Student: Here is the target, a bacterial rhodanese domain-containing protein: MGVMDYFKTVPTMSAEDVRRLIAEKHPDEYNLVDVRQPTEYAREHIPGANLIPMAELKDRLHEIDPEKPTIVY

And here is the starting binder, a nanobody: QVQLQESGGGLVQAGDSLRLSCTTSGSTSRINEMGWFRQAPGEEREFGASITRDGITNYADSVKGRFTISRDNAKNTVYLQMNSLKAEDTAVYYCAASRFIFARSDELYSYWGQGTQVTVSS

A model of the two together, with the target as the first chain:
Amino acid sequence: MGVMDYFKTVPTMSAEDVRRLIAEKHPDEYNLVDVRQPTEYAREHIPGANLIPMAELKDRLHEIDPEKPTIVY
Amino acid sequence: QVQLQESGGGLVQAGDSLRLSCTTSGSTSRINEMGWFRQAPGEEREFGASITRDGITNYADSVKGRFTISRDNAKNTVYLQMNSLKAEDTAVYYCAASRFIFARSDELYSYWGQGTQVTVSS
């Protein structure tokens, strides 16, 4: 019950959309940022994604190249 | 730098449809996603729908199947078509813009319109 409800809100479908979007792009064309919790990132994440949890993102924007489109999931 | 102007709100009856519009102007080259959020009195602002520059859409479960987000690039306008409206849809609706792609939280949107009231009476 709780695990299914948890995964219903997990960005797994968003990760699938991200994989489709980046499949046609060179990795240098974008920033890829995983805004989930560290445990979710450790369990599985898109290769090349940098972890910046949502709560930390405003304070860590400087780690993201402002000249590239930034994909979050 | 970026200005957003909503229109199309109003008072309707349950079951009716309504179309909201959001026109963007200013320095839009770094805007990669447009979204609609809503806020009922006493509630937190919640995500409704979004559309990326490339046309990928996303919807909150509460509106999926009833709301459709679309864009007209020639008019710099994003639309929210709201069908089968319910009393629970009563809220101020905000257009917002993000430099991020797949932004689902209001914290990821930097530019906001003034909001337009949608009231659904039963």
């Amino acid at each position: 019950m709780g695990v299914m409800d948890y995964f219903k809100t997990v960005p797994t479908m968003s990760a699938e959309d991200v994989r489709r979007l980046i499949a046609e792009k060179h990795p240098d064309e974008y920033n890829l940022v995983d805004v989930r919790q560290p445990t979710e990132y450790a369990r599985e994440h898109i290769p090349g994604a940098n972890l910046i949890p949502m709560a930390e993102l405003k304070d860590r924007l400087h780690e993201i190249d402002p000249e590239k489109p930034t994909i979050v999931y | 730098q970026v200005q957003l102007q909503e229109s199309g709100g109003g008072l309707v009856q349950a079951g009716d449809s309504l179309r909201l519009s959001c026109t963007t102007s200013g320095s839009t080259s770094r805007i990669n996603e447009m979204g609609w959020f809503r806020q009922a009195p006493g509630e937190e602002r919640e995500f409704g729908a979004s559309i990326t520059r490339d046309g990928i859409t996303n919807y909150a479960d509460s509106v999926k199947g009833r709301f459709t987000i679309s864009r007209d690039n020639a008019k710099n306008t994003v639309y929210l078509q709201m069908n089968s409206l319910k009393a629970e849809d009563t809220a101020v609706y905000y257009c917002a813009a993000s430099r991020f792609i797949f932004a689902r939280s209001d914290e990821l949107y930097s530019y906001w319109g003034q909001g337009t009231q949608v009231t659904v009476s039963s």

Where do they meet?

Tutor: Mostly at the binder's CDR3 loop. Numbering each chain sequentially, binder Phe100 rests against target Leu57, Leu61, Thr70 and Val72. Binder Ile101 forms backbone-to-backbone hydrogen bonds with Thr70 and Val72 on a target strand and packs against Ile71 between them. Binder Phe102 touches target Val18, Leu21 and Ile71, and binder Leu108 meets target Met54. From CDR1, Arg30 makes a salt bridge with target Glu67. These structures, and every gain, loss or neutral effect we discuss, are computed rather than measured.

Student: Each trial makes a replacement in the best binder so far, the parent sequence. Is it true that Ile101→Leu leaves binding unaffected?

Tutor: No, binding is predicted to drop. Isoleucine lies along the target strand, whereas the leucine variant cannot be placed reliably. Isoleucine branches at its beta carbon, which favors extended backbones, so shape may matter here as well as hydrophobicity.

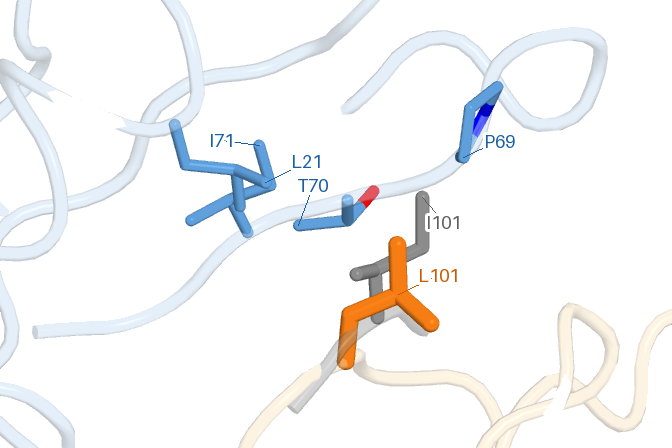
Ile101→Leu is shown with the old side chain gray, the new one orange, and target Leu21, Pro69, Thr70 and Ile71 blue. Dashes in these pictures mark polar contacts in a single prediction; the text goes by what most predictions agree on, which may be fewer bonds.

Student: What is the impact of Phe100→Asp on binding strength?

Tutor: Predicted strength decreases sharply, and no dependable pose emerges. The ring sits on a largely hydrophobic patch, where a short, charged aspartate would probably shed water for little return.

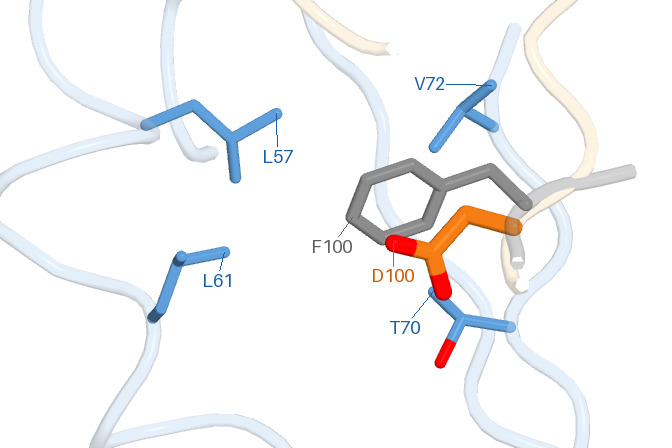
Phe100→Asp is overlaid on the parent's pose beside target Leu57, Leu61, Thr70 and Val72.

Student: Does the Arg30→Lys variant bind less or more avidly than the parent sequence?

Tutor: About equally, by prediction, so arginine stays. The salt bridge to target Glu67 disappears and lysine finds no lasting partner, which suggests that the bridge contributes little.

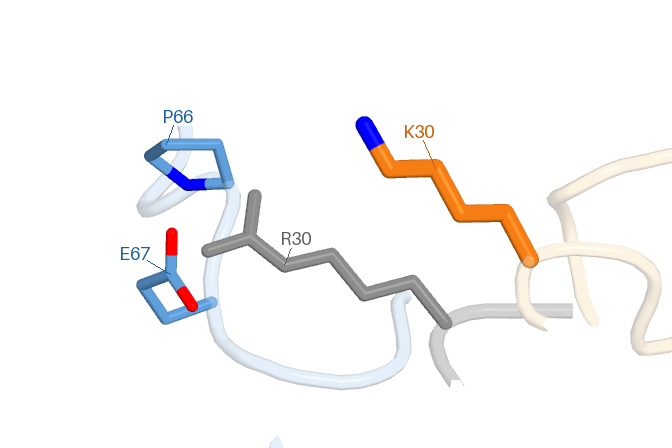
Arg30→Lys is shown with target Pro66 and Glu67.

Student: Is the Asp54→Arg variant a poorer binder?

Tutor: Yes, it is predicted to be far poorer, with no trustworthy pose. This CDR2 aspartate has no stable target contact in the parent sequence, so contacts do not explain the loss. Charge reversal is one possible cause.

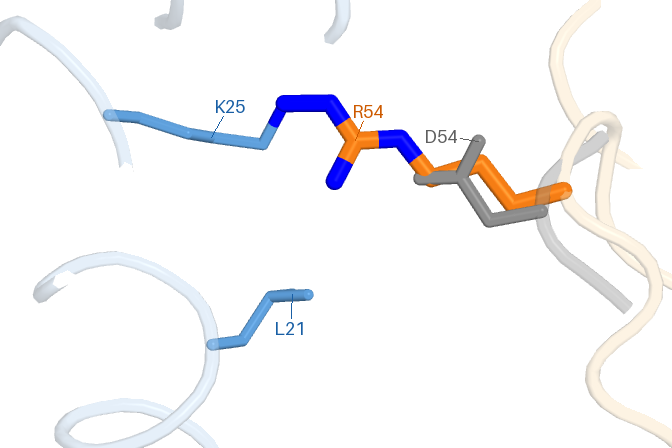
Asp54→Arg is shown with target Leu21 and Lys25.

Student: Help me understand how Ile101→Glu affects recognition of the target.

Tutor: Modelled recognition suffers badly, and the binder's placement becomes uncertain. Glutamate would bring a charge to where isoleucine packs against target Ile71, probably a poor match for that nonpolar neighbor.

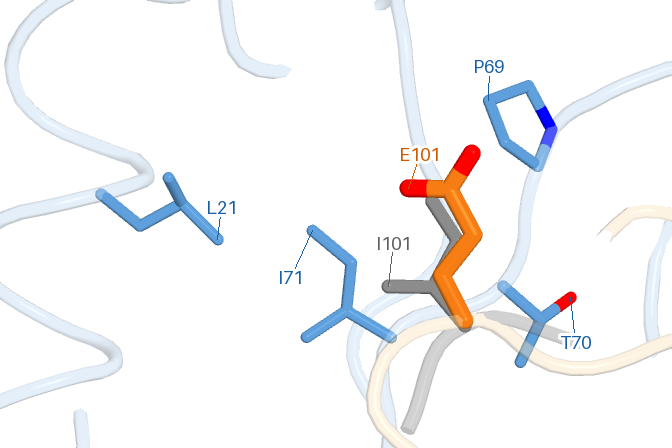
Ile101→Glu is shown with target Leu21, Pro69, Thr70 and Ile71.

Student: Would Arg104→Lys leave binding unaffected?

Tutor: Yes, essentially unaffected in the prediction, and it is not kept. This CDR3 arginine only grazes target Ser14, while lysine lies against target Thr12 and Met13. Both are long and positively charged, which may make them interchangeable.

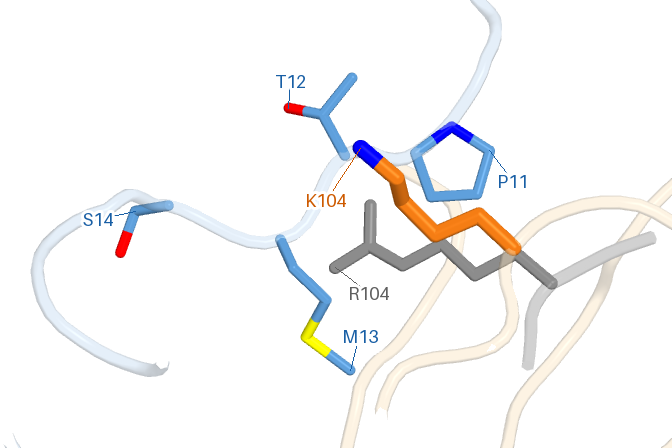
Arg104→Lys is shown with target Pro11, Thr12, Met13 and Ser14.

Student: What does Leu108→Asp do to binding strength?

Tutor: Computed strength decreases greatly. Leucine gives target Met54 a hydrophobic partner, a role that a carboxylate is unlikely to fill. The variant has no reliable pose to inspect.

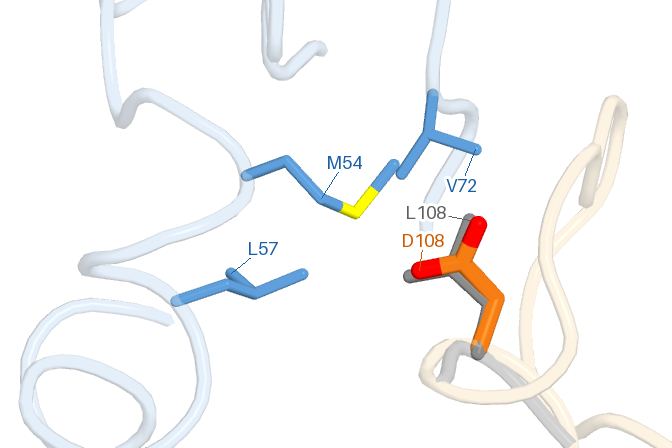
Leu108→Asp is overlaid on the parent's pose beside target Met54, Leu57 and Val72.

Student: Does the Phe102→Asn variant bind less or more avidly?

Tutor: More avidly, by prediction, and it becomes the parent sequence. The ring's contacts with target Val18, Leu21 and Ile71 give way to packing against target Met13 and a hydrogen bond to the backbone of target Val72. Binder Glu107 also reaches target Met54. The small amide may reinforce the pairing with the strand.

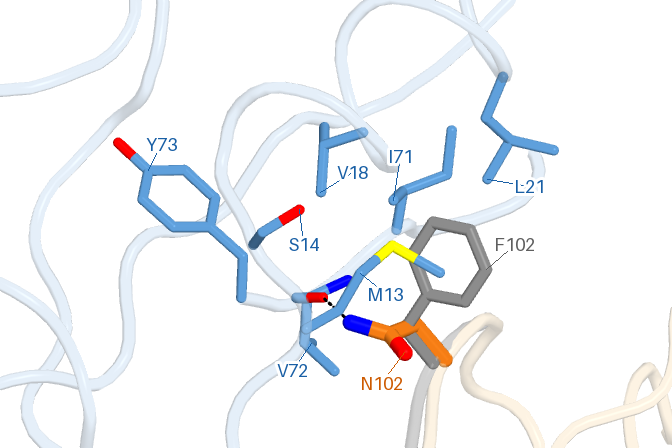
Phe102→Asn is shown with target Met13, Val18, Leu21, Ile71 and Val72.

Student: Is the Ile101→Ser variant a poorer binder than this new parent sequence?

Tutor: Yes, it is expected to be much poorer. Serine keeps the backbone bonds and still touches target Ile71. Binder Asn102 loses target Met13, while binder Thr57 gains a backbone hydrogen bond to target Arg20. Backbone pairing alone seems insufficient, perhaps because serine buries so little nonpolar surface.

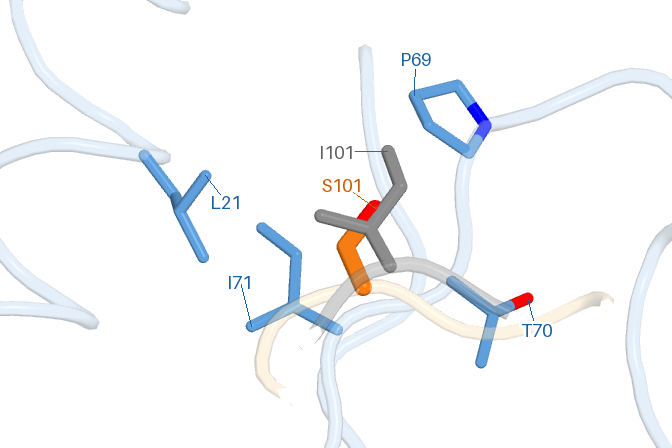
Ile101→Ser is shown with target Leu21, Pro69, Thr70 and Ile71.

Student: How does Glu107→Arg affect recognition?

Tutor: Predicted recognition looks essentially the same, so glutamate stays. Either side chain leans on target Met54, suggesting that the sign of the charge matters little here. Binder Asn102 again loses target Met13, this time without evident cost.

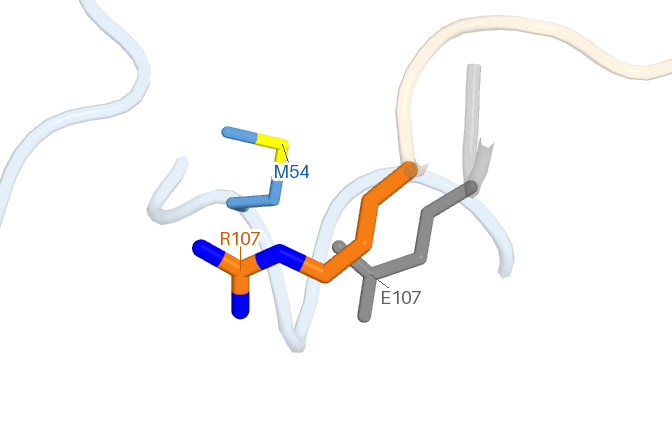
Glu107→Arg is shown with target Met54.

Student: Is it true that Asn102→Trp leaves binding unaffected?

Tutor: No, predicted binding drops steeply. Tryptophan still touches target Met13 and adds target Asp17, but loses the hydrogen bond to target Val72. As with phenylalanine, aromatic packing seems a poor substitute for that bond.

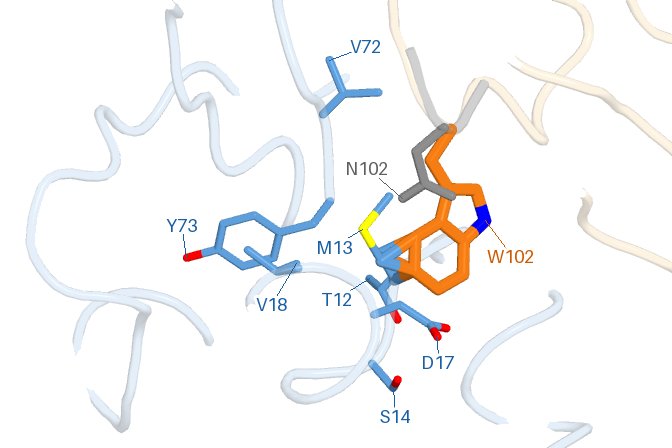
Asn102→Trp is shown with target Met13, Asp17 and Val72.

Student: What is the impact of Phe100→Arg on binding strength?

Tutor: Modelled strength decreases heavily, leaving no convincing pose. Both charges now fare badly in place of the ring, which suggests that the patch around target Leu57 and Leu61 needs a nonpolar partner.

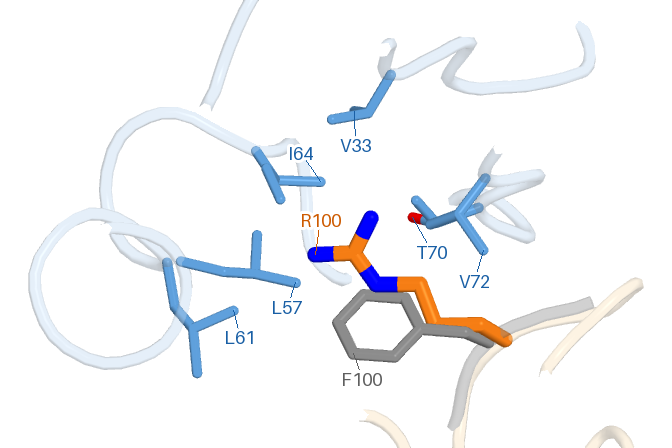
Phe100→Arg is overlaid on the parent's pose beside target Leu57, Leu61, Thr70 and Val72.

Student: Does the Asn58→Leu variant bind less or more avidly?

Tutor: More avidly, in the prediction, so Leu58 joins Asn102 in the parent sequence. Asparagine at this CDR2 position has no lasting contact, whereas leucine packs against target Asp17, and binder Thr57 gains a backbone hydrogen bond to target Arg20. Binder Arg30 loses its salt bridge, and binder Glu107 leaves target Met54. The benefit may come from seating CDR2 against the target helix.

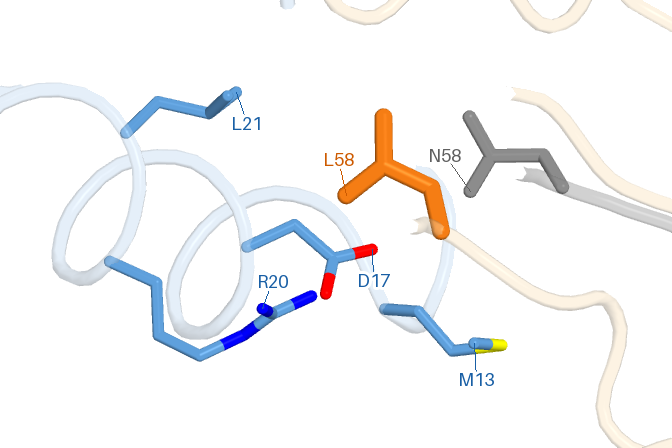
Asn58→Leu is shown with target Met13, Asp17, Arg20 and Leu21.

Student: Is the Ile101→Phe variant a poorer binder?

Tutor: Yes, far poorer by prediction. The ring keeps isoleucine's backbone bonds and contacts with target Leu21 and Ile71, and adds packing against target Pro69 and Thr70. Binder Arg30 and Glu107 regain contacts, but binder Thr57 loses target Arg20. The extra bulk may disturb the fit, although the contacts alone hardly explain so large a loss.

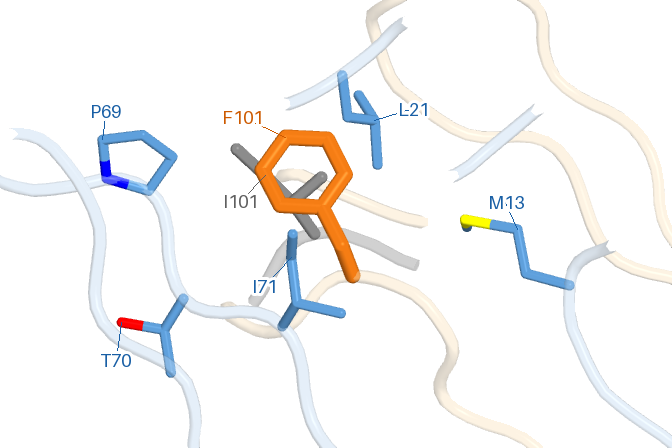
Ile101→Phe is shown with target Leu21, Pro69, Thr70 and Ile71.

Student: What effect does Arg104→Ile have on recognition?

Tutor: Computed recognition suffers severely. Arginine only brushes target Met13, Ser14 and Asp17, while isoleucine settles against target Val10, Pro11 and Thr12. CDR1 gains contacts, but binder Thr57, Leu58 and Ile101 lose target Arg20, Asp17 and Leu21, respectively. The new packing seems to draw the binder off the helix.

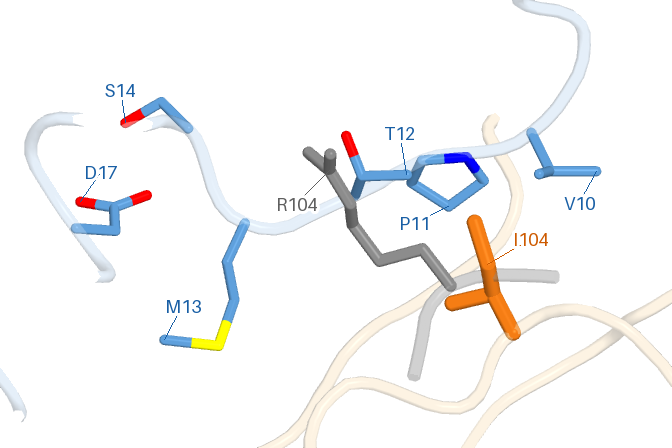
Arg104→Ile is shown with target Val10, Pro11, Thr12, Met13, Ser14 and Asp17.

Student: Would Ile101→Val leave binding unaffected?

Tutor: Yes, predicted binding is essentially unaffected, and isoleucine stays. Valine preserves the backbone bonds and the packing against target Leu21 and Ile71. Binder Arg30 recovers its salt bridge, and binder Ile56 touches target Arg20. Alone among the replacements here, valine is both nonpolar and beta-branched, which probably explains why it is tolerated.

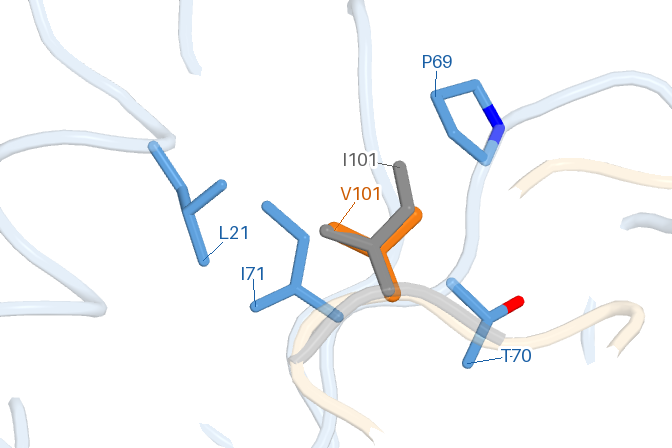
Ile101→Val is shown with target Leu21, Pro69, Thr70 and Ile71.

Student: What does Leu58→Tyr do to binding strength?

Tutor: Expected strength decreases. Leucine's contact with target Asp17 is lost, and tyrosine establishes no steady alternative. Its larger, rigid ring may fit less well beside the helix.

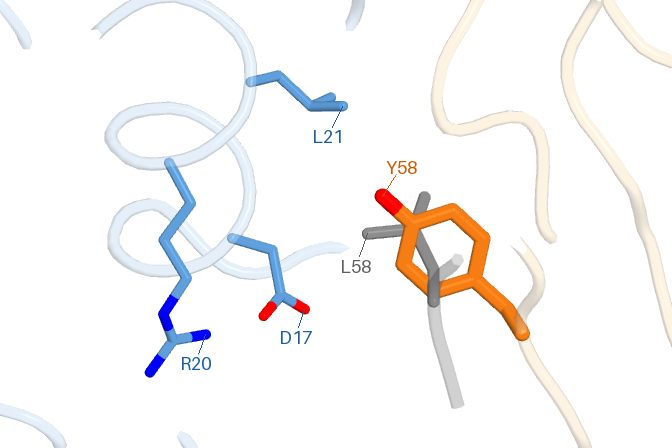
Leu58→Tyr is shown with target Asp17, Arg20 and Leu21.

Student: Does the Arg104→Tyr variant bind less or more avidly?

Tutor: Much less avidly, by prediction. Tyrosine packs against target Thr12 and Met54, and the binder shifts. Its Arg30 and Phe47 gain contacts, but its Thr57 and Leu58 lose theirs on the helix, and its Asp54 loses the parent sequence's salt bridge to target Lys25. As with isoleucine, new packing seems to come at CDR2's expense.

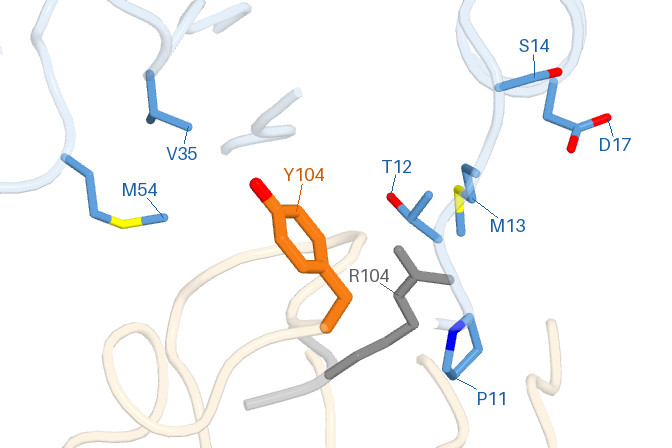
Arg104→Tyr is shown with target Pro11, Thr12, Met13, Ser14, Asp17 and Met54.

Student: Which design is best overall?

Tutor: The one carrying Asn58→Leu/Phe102→Asn, which has a confidently modelled interface and is predicted to bind far better than the start: QVQLQESGGGLVQAGDSLRLSCTTSGSTSRINEMGWFRQAPGEEREFGASITRDGITLYADSVKGRFTISRDNAKNTVYLQMNSLKAEDTAVYYCAASRFINARSDELYSYWGQGTQVTVSS

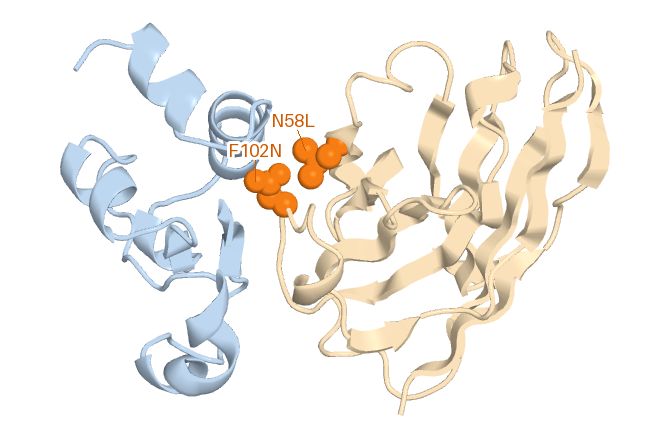
The whole complex is shown with the target pale blue, the binder pale orange, and binder Leu58 and Asn102 as orange spheres.

Student: What does this target want from a binder?

Tutor: The predictions favor a CDR3 paired with the target strand at Thr70 to Val72. On the binder, that means a hydrophobic side chain such as phenylalanine at 100, isoleucine or valine at 101, asparagine at 102 to hydrogen-bond to the strand, and leucine at 108 against target Met54. They also favor CDR2 along the target helix, with binder Leu58 on target Asp17, binder Thr57 bonded to target Arg20, and binder Asp54 paired with nearby target Lys25.

Lysine is tolerated at binder positions 30 and 104, and arginine at 107. The predictions disfavor charge at 100, aspartate at 108, arginine at 54, leucine or polar or bulky residues at 101, aromatic rings at 58 and 102, and isoleucine or tyrosine at 104, where new contacts appear to cost more valuable ones.